Engineer: How does a small protein grip an exposed strand edge, where backbone groups need hydrogen bonds and greasy side chains lie beside an arginine? That is the problem posed by this site on the pilus assembly protein PilP from a Paracoccaceae bacterium.

The target sequence is: MTQASSGGATPPSVAGPATQSADLSRNQPVVIGIFGPANALNAMVRLPGGRTVTVAPGEKLRGRQVLAIDDHGVILAQGGRQERLSLP

The starting 65-residue minibinder is: DPPVFKLDKNSTDRARVPFFKDETTKIPIEIDGEVWNLTFYPERNEVATVYFDDDGKLKVVLEDA

A model of the two together, with the target as the first chain:
């Protein structure tokens, strides 16, 4: 059974004249994976250079301390503020 | 039993999981009787090798497919 498709109509790309270069956030760390037990989640983050690192709460990501990891993303410290990196 | 990957901290087994560009992959892995969920959203076709290192830490290594 190599075929499991439902929804046999795939709409073509018909959103108006779309001239776009979507360079949104490609120079930022991207959370590409979250894994682990619910009380000790780790996050896998792809850095802008293409390297992948795994971090846990209390570790640093590019010099910013990881405050928390949940199934929505990673929360980082930035000075006295928080920054959230979300799964795409 | 469903086809889930299983790893033991005392094992040298490795789980190799292919995932595809633009497709969210959620993989249950049973570790020491607990089910962990690995959620990936890759930017390209990659293979994840999941194993425990010599320190007993879970490692995930991504390689181009």

Analyst: All structures and mutation effects here are computed predictions, not measurements. Binder Thr39 and Tyr41 make backbone hydrogen bonds with target Ile34 and Ile32, respectively. Binder Leu38, Leu58, Val60 and Leu62 together cover target Phe35, Met44 and Ile32, while binder Glu43 and Glu46 form salt bridges with target Arg46.

Engineer: Does Asn37Pro, in a binder loop, reduce affinity for the target?

Analyst: No, predicted affinity seems steady. Asn37 only grazes target Ile34, Phe35 and Gly36. The proline variant cannot be placed reliably, so its contacts are unknown. The starting design remains the parent, the best so far, on which the next trial builds.

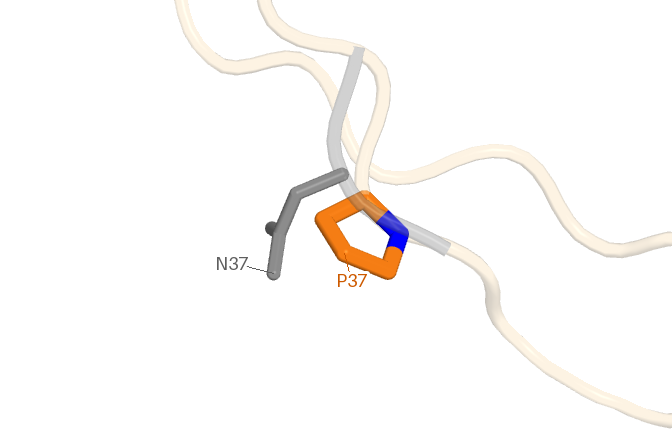
Asn37Pro is shown with the old side chain gray and the new one orange; target residues, blue in close-ups, are too distant to appear here. Dashes in these pictures mark polar contacts in a single prediction; the text counts only contacts that most of the models share.

Engineer: Hypothetically, would Glu34Asn, Trp36Thr, Glu43Gln and Arg44Trp together make binding worse or better?

Analyst: Neither, as modelled, so the parent stays. In its fourth strand, Glu34 has no lasting contact and Trp36 rests on target Gly36 and Pro37. Loop residues Glu43 and Arg44 put opposite charges near target Arg46. Removing both an attraction and a repulsion might even out, but the variant's position is too uncertain to tell.

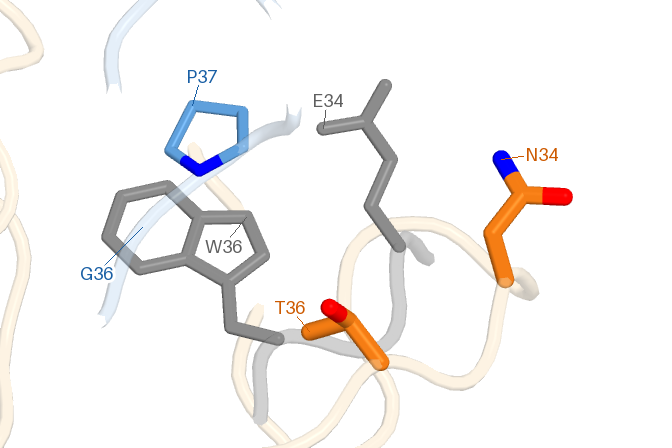
Trp36Thr and Glu34Asn are shown with target Gly36 and Pro37.

Engineer: With Val60Tyr, in the seventh strand, is binding tightened or loosened?

Analyst: Loosened, by the look of the prediction, so valine stays. It nestles against target Phe35 and Met44, where a bulky phenol may not fit, though there is no dependable model of the variant complex to confirm that.

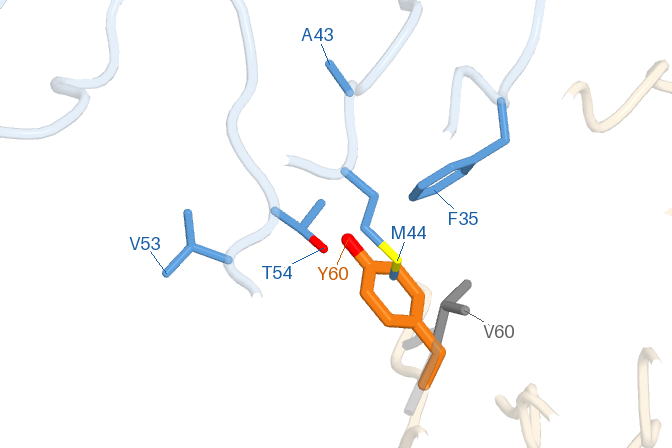
Val60Tyr is overlaid on the parent's pose, with target Phe35, Ala43, Met44, Val53 and Thr54.

Engineer: Does the binder bind better with Glu43Asp?

Analyst: Yes, it is predicted to, and this becomes the parent. The loop residue keeps its salt bridge to target Arg46 and now touches Ile32. Binder Phe40, Tyr41 and Arg44 gain packing against target Phe35, Ile32 and Arg46, respectively. An acid shorter by one methylene may draw this stretch closer.

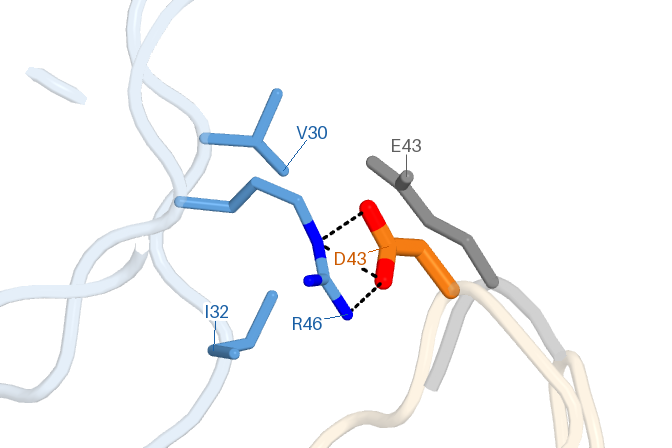
Glu43Asp is shown with target Val30, Ile32 and Arg46.

Engineer: Does Asn37Pro reduce affinity in this parent?

Analyst: Yes, predicted affinity seems to decrease, and the mutation is dropped. Asn37 has no stable contact here, and proline merely brushes target Ile34 and Phe35. Binder Phe40 loses target Gly33 and Phe35, suggesting that the stiffer loop shifts the adjoining strand.

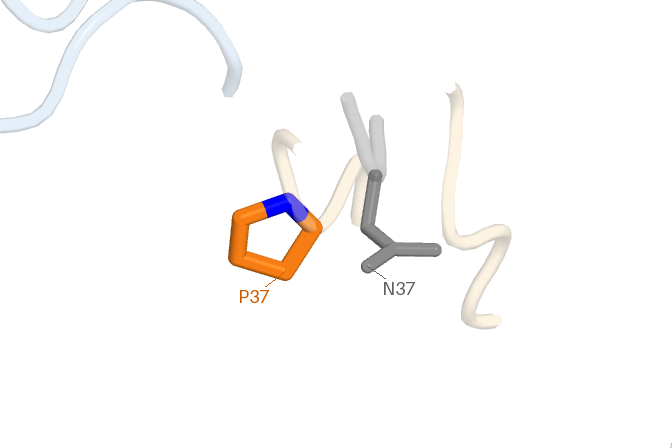
Asn37Pro is shown with no target residue near enough to draw.

Engineer: Would Leu38Ser with Arg44Lys make binding worse or better?

Analyst: Neither, by prediction, and the parent stands. In the fifth strand, serine keeps leucine's contact with target Phe35 and adds a hydrogen bond to the Gly36 backbone. That gain may be offset as binder Tyr41 loses packing on target Ile32 and Leu87. Lysine still puts a positive charge against target Arg46.

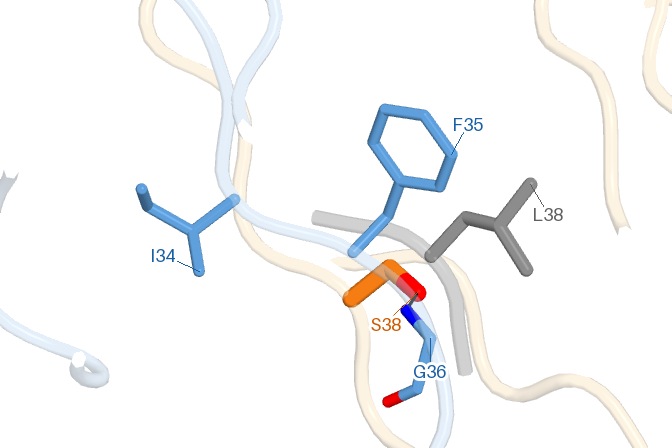
Leu38Ser is shown with target Ile34, Phe35 and Gly36.

Engineer: With Asp13Ser, Glu23Arg, Ile27Ala and Leu38Phe, is binding tightened or loosened?

Analyst: Tightened, in the model, and all four carry forward. The first three lie in loops, without consistent target contact before or after. Phe38 meets target Phe35 as leucine does, while binder Phe40 trades target Gly33 for Met44. Pairing two aromatic rings is a plausible benefit, but this trial isolates no single mutation.

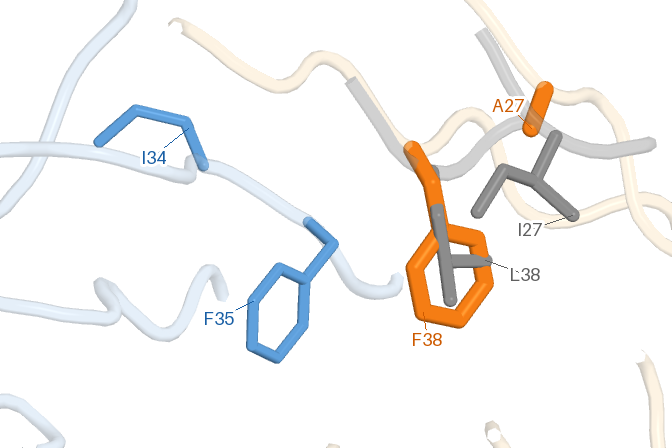
Leu38Phe and Ile27Ala are shown with target Ile34 and Phe35.

Engineer: Is binding better with Glu34Leu, Thr39Trp, Tyr41Asp and Asp43Tyr?

Analyst: No, it is predicted to be far worse, and none is kept. Leu34 just reaches target Pro37. Trp39 retains its backbone bond and adds packing on target Ile34, Leu41 and Asp71. However, Asp41, despite keeping its backbone bond and target Pro88, loses tyrosine's packing on Ile32 and Leu87, and Tyr43 gives up the salt bridge. Those losses may outweigh the gains.

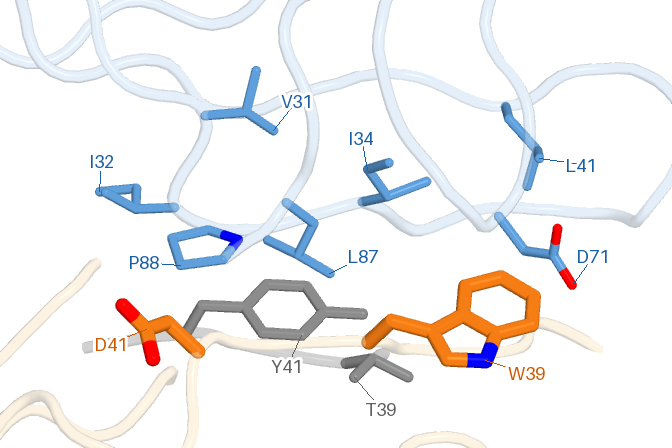
Tyr41Asp and Thr39Trp are shown with target residues including Ile32, Ile34, Leu87 and Pro88.

Engineer: Does Asn37Pro reduce affinity now that the parent has changed again?

Analyst: No, predicted affinity seems to increase, and proline joins the parent. Asparagine's glancing contacts give way to a backbone hydrogen bond with target Gly36, although binder Phe40 loses target Met44. Proline has no amide hydrogen, so its carbonyl must be the acceptor. Since the same mutation is neutral or harmful in earlier parents, its rigidity probably helps only in suitable surroundings.

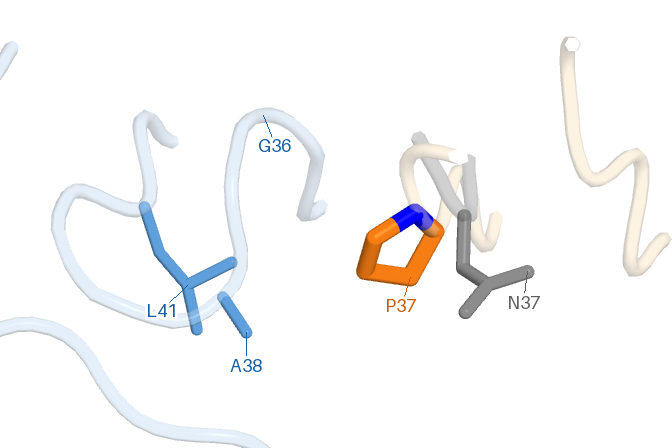
Asn37Pro is shown with target Gly36, Ala38 and Leu41.

Engineer: Hypothetically, would Phe40Met, Tyr41Phe, Asp43Glu and Glu46Met make binding worse or better?

Analyst: Far worse, as computed, so the parent stays. Phe40, in the fifth strand, rests on target Phe35, whereas methionine only skims Ile32 and Gly33. Binder Phe41 keeps its backbone bond but lacks the packing on target Ile32 and Leu87. Glu43 still pairs with target Arg46, but Met46, in the sixth strand, cannot. The blame cannot be apportioned from this trial.

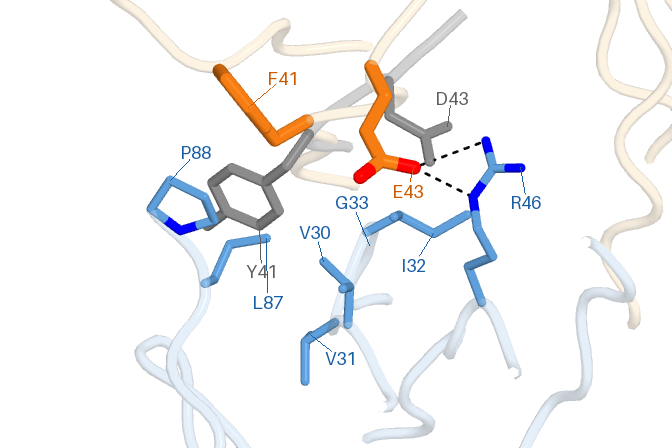
Tyr41Phe and Asp43Glu are shown with target residues including Ile32, Arg46, Leu87 and Pro88.

Engineer: With Ala27Ile, Trp36Phe, Phe38Leu and Glu46Lys, is binding tightened or loosened?

Analyst: Greatly loosened, by prediction, and all are discarded. Position 27 still makes no steady contact, and positions 36 and 38 keep their partners with smaller side chains. Lys46 forfeits the salt bridge to target Arg46, binder Pro37 loses its hydrogen bond, and Tyr41 loses some packing. The charge reversal is a reasonable suspect, though not separated from the rest.

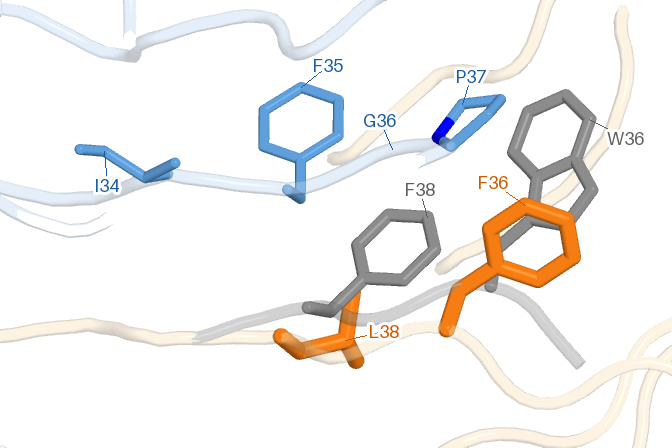
Trp36Phe and Phe38Leu are shown with target Ile34, Phe35, Gly36 and Pro37.

Engineer: Does the binder bind better with Phe40Met alone?

Analyst: No, predicted binding is far worse, so phenylalanine stays. Methionine lies against target Ile32 and Gly33 instead of Phe35. A flexible chain apparently cannot replace the flat ring, even though both are hydrophobic.

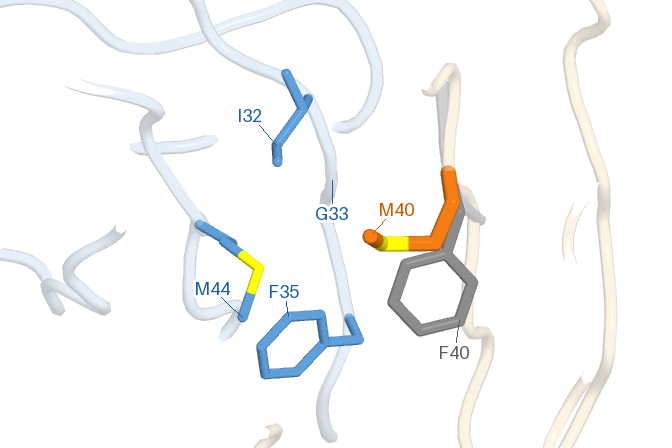
Phe40Met is shown with target Ile32, Gly33, Phe35 and Met44.

Engineer: Do Ser11Gly and Tyr41Phe reduce affinity?

Analyst: No, modelled affinity seems to increase, and both enter the parent. Loop position 11 has no regular target contact either way. Phe41 keeps tyrosine's backbone bond and packing on target Ile32, Leu87 and Pro88, and adds Gly33. Binder Phe40 regains target Met44, while Asp43 stops packing on target Arg46 but keeps the salt bridge. Shedding the hydroxyl may suit this nonpolar patch, though the glycine could also contribute.

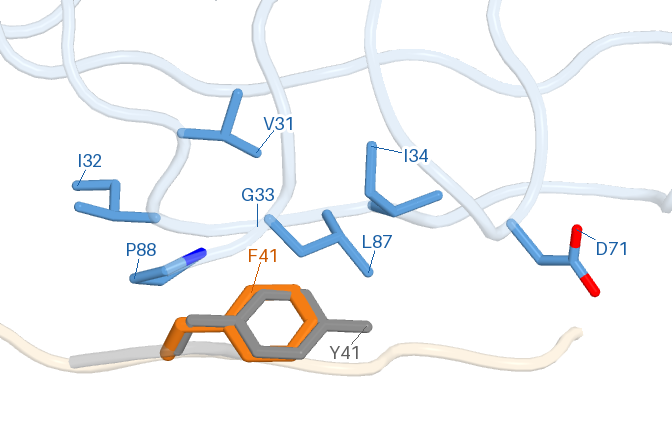
Tyr41Phe is shown with target residues including Ile32, Gly33, Leu87 and Pro88.

Engineer: Would Asp43Glu by itself make binding worse or better?

Analyst: Much worse, in the prediction, so aspartate is retained. Both acids pair with target Arg46, but with glutamate, binder Phe40 and Arg44 lose their packing on target Phe35 and Arg46, while Leu62 gains target Thr52. The losses mirror gains seen with Glu43Asp, suggesting that the acid's length positions its neighbours.

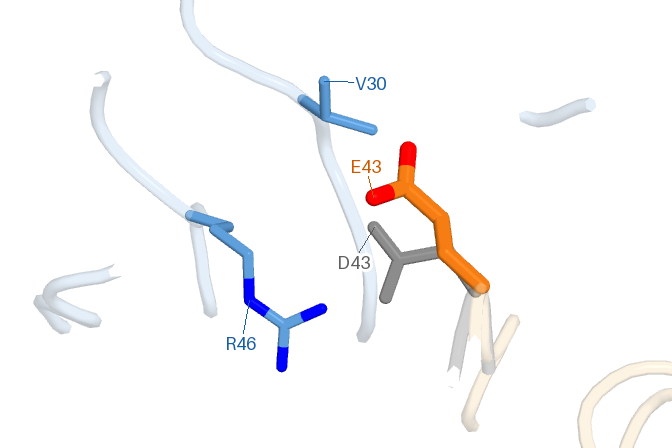
Asp43Glu is shown with the parent overlaid on the new pose, beside target Val30 and Arg46.

Engineer: With Glu46Asp and Leu58Gln, is binding tightened or loosened?

Analyst: Sharply loosened, by the look of the model, and neither is kept. Asp46 loses the salt bridge to target Arg46, perhaps for lack of reach. Gln58, in the seventh strand, still touches target Phe35 but brings a polar amide to that ring. Binder Phe41 also loses packing on target Ile32 and Leu87. Either mutation could be responsible.

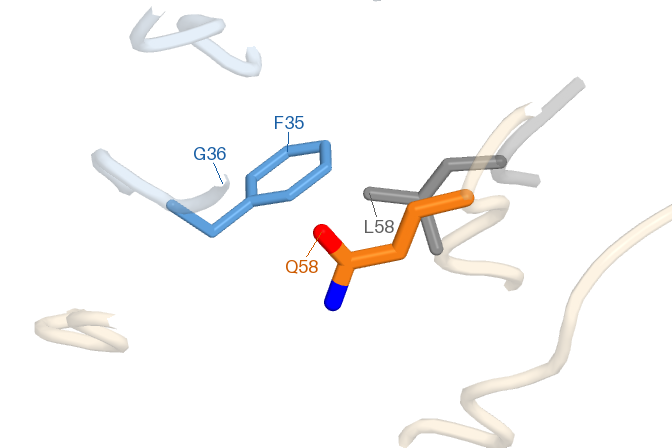
Leu58Gln is shown with target Phe35 and Gly36.

Engineer: Does the binder bind better with Thr12Pro?

Analyst: No, it is predicted to bind far worse, so threonine stays. Neither residue at this loop position holds a target contact. Binder Phe40 loses target Met44, but the contacts do not explain so large a drop.

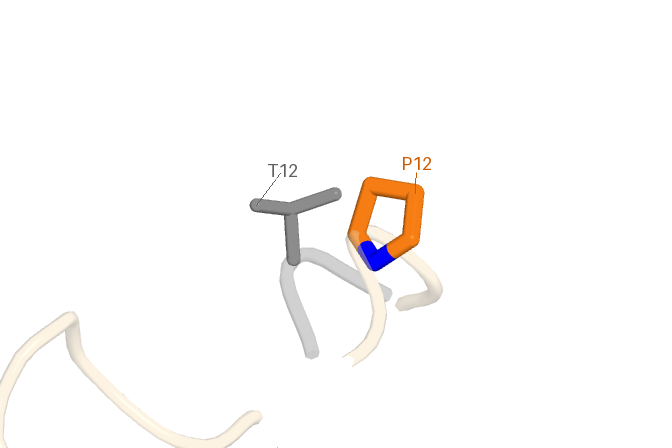
Thr12Pro is shown with no target residue near enough to draw.

Engineer: Which design is best overall?

Analyst: The one carrying Ser11Gly, Asp13Ser, Glu23Arg, Ile27Ala, Asn37Pro, Leu38Phe, Tyr41Phe and Glu43Asp. It is predicted to bind far better than the start, with a confidently modelled interface.

Its sequence is: DPPVFKLDKNGTSRARVPFFKDRTTKAPIEIDGEVWPFTFFPDRNEVATVYFDDDGKLKVVLEDA

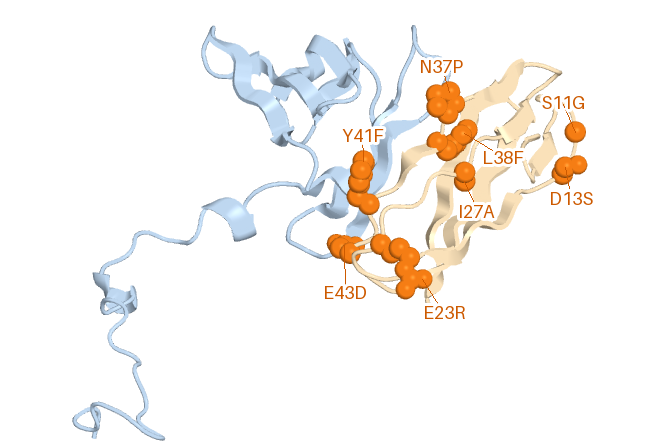
The final complex is shown with the target pale blue, the binder pale orange and the side chains that differ from the start as orange spheres.

Engineer: What does this target want from a binder?

Analyst: The predictions favor backbone pairing from binder positions 37, 39 and 41 to target Gly36, Ile34 and Ile32, surrounded by nonpolar packing. Phenylalanine at 40, against target Phe35 and Met44, has direct support, while those at 38 and 41 help only as parts of combined mutations, as far as these trials show. Binder Trp36 covers target Gly36 and Pro37, and aliphatic residues at 58, 60 and 62 complete the patch. For target Arg46, the favored partners are a short aspartate at 43 and, less certainly, a longer glutamate at 46.

The predictions disfavor methionine at 40, glutamate at 43, tyrosine at 60 and proline at 12. Combined mutations also caution against aspartate at 41, glutamine at 58 and replacing binder Glu46. Proline at 37 is favored only in some parents, so it needs judging alongside the rest of the sequence.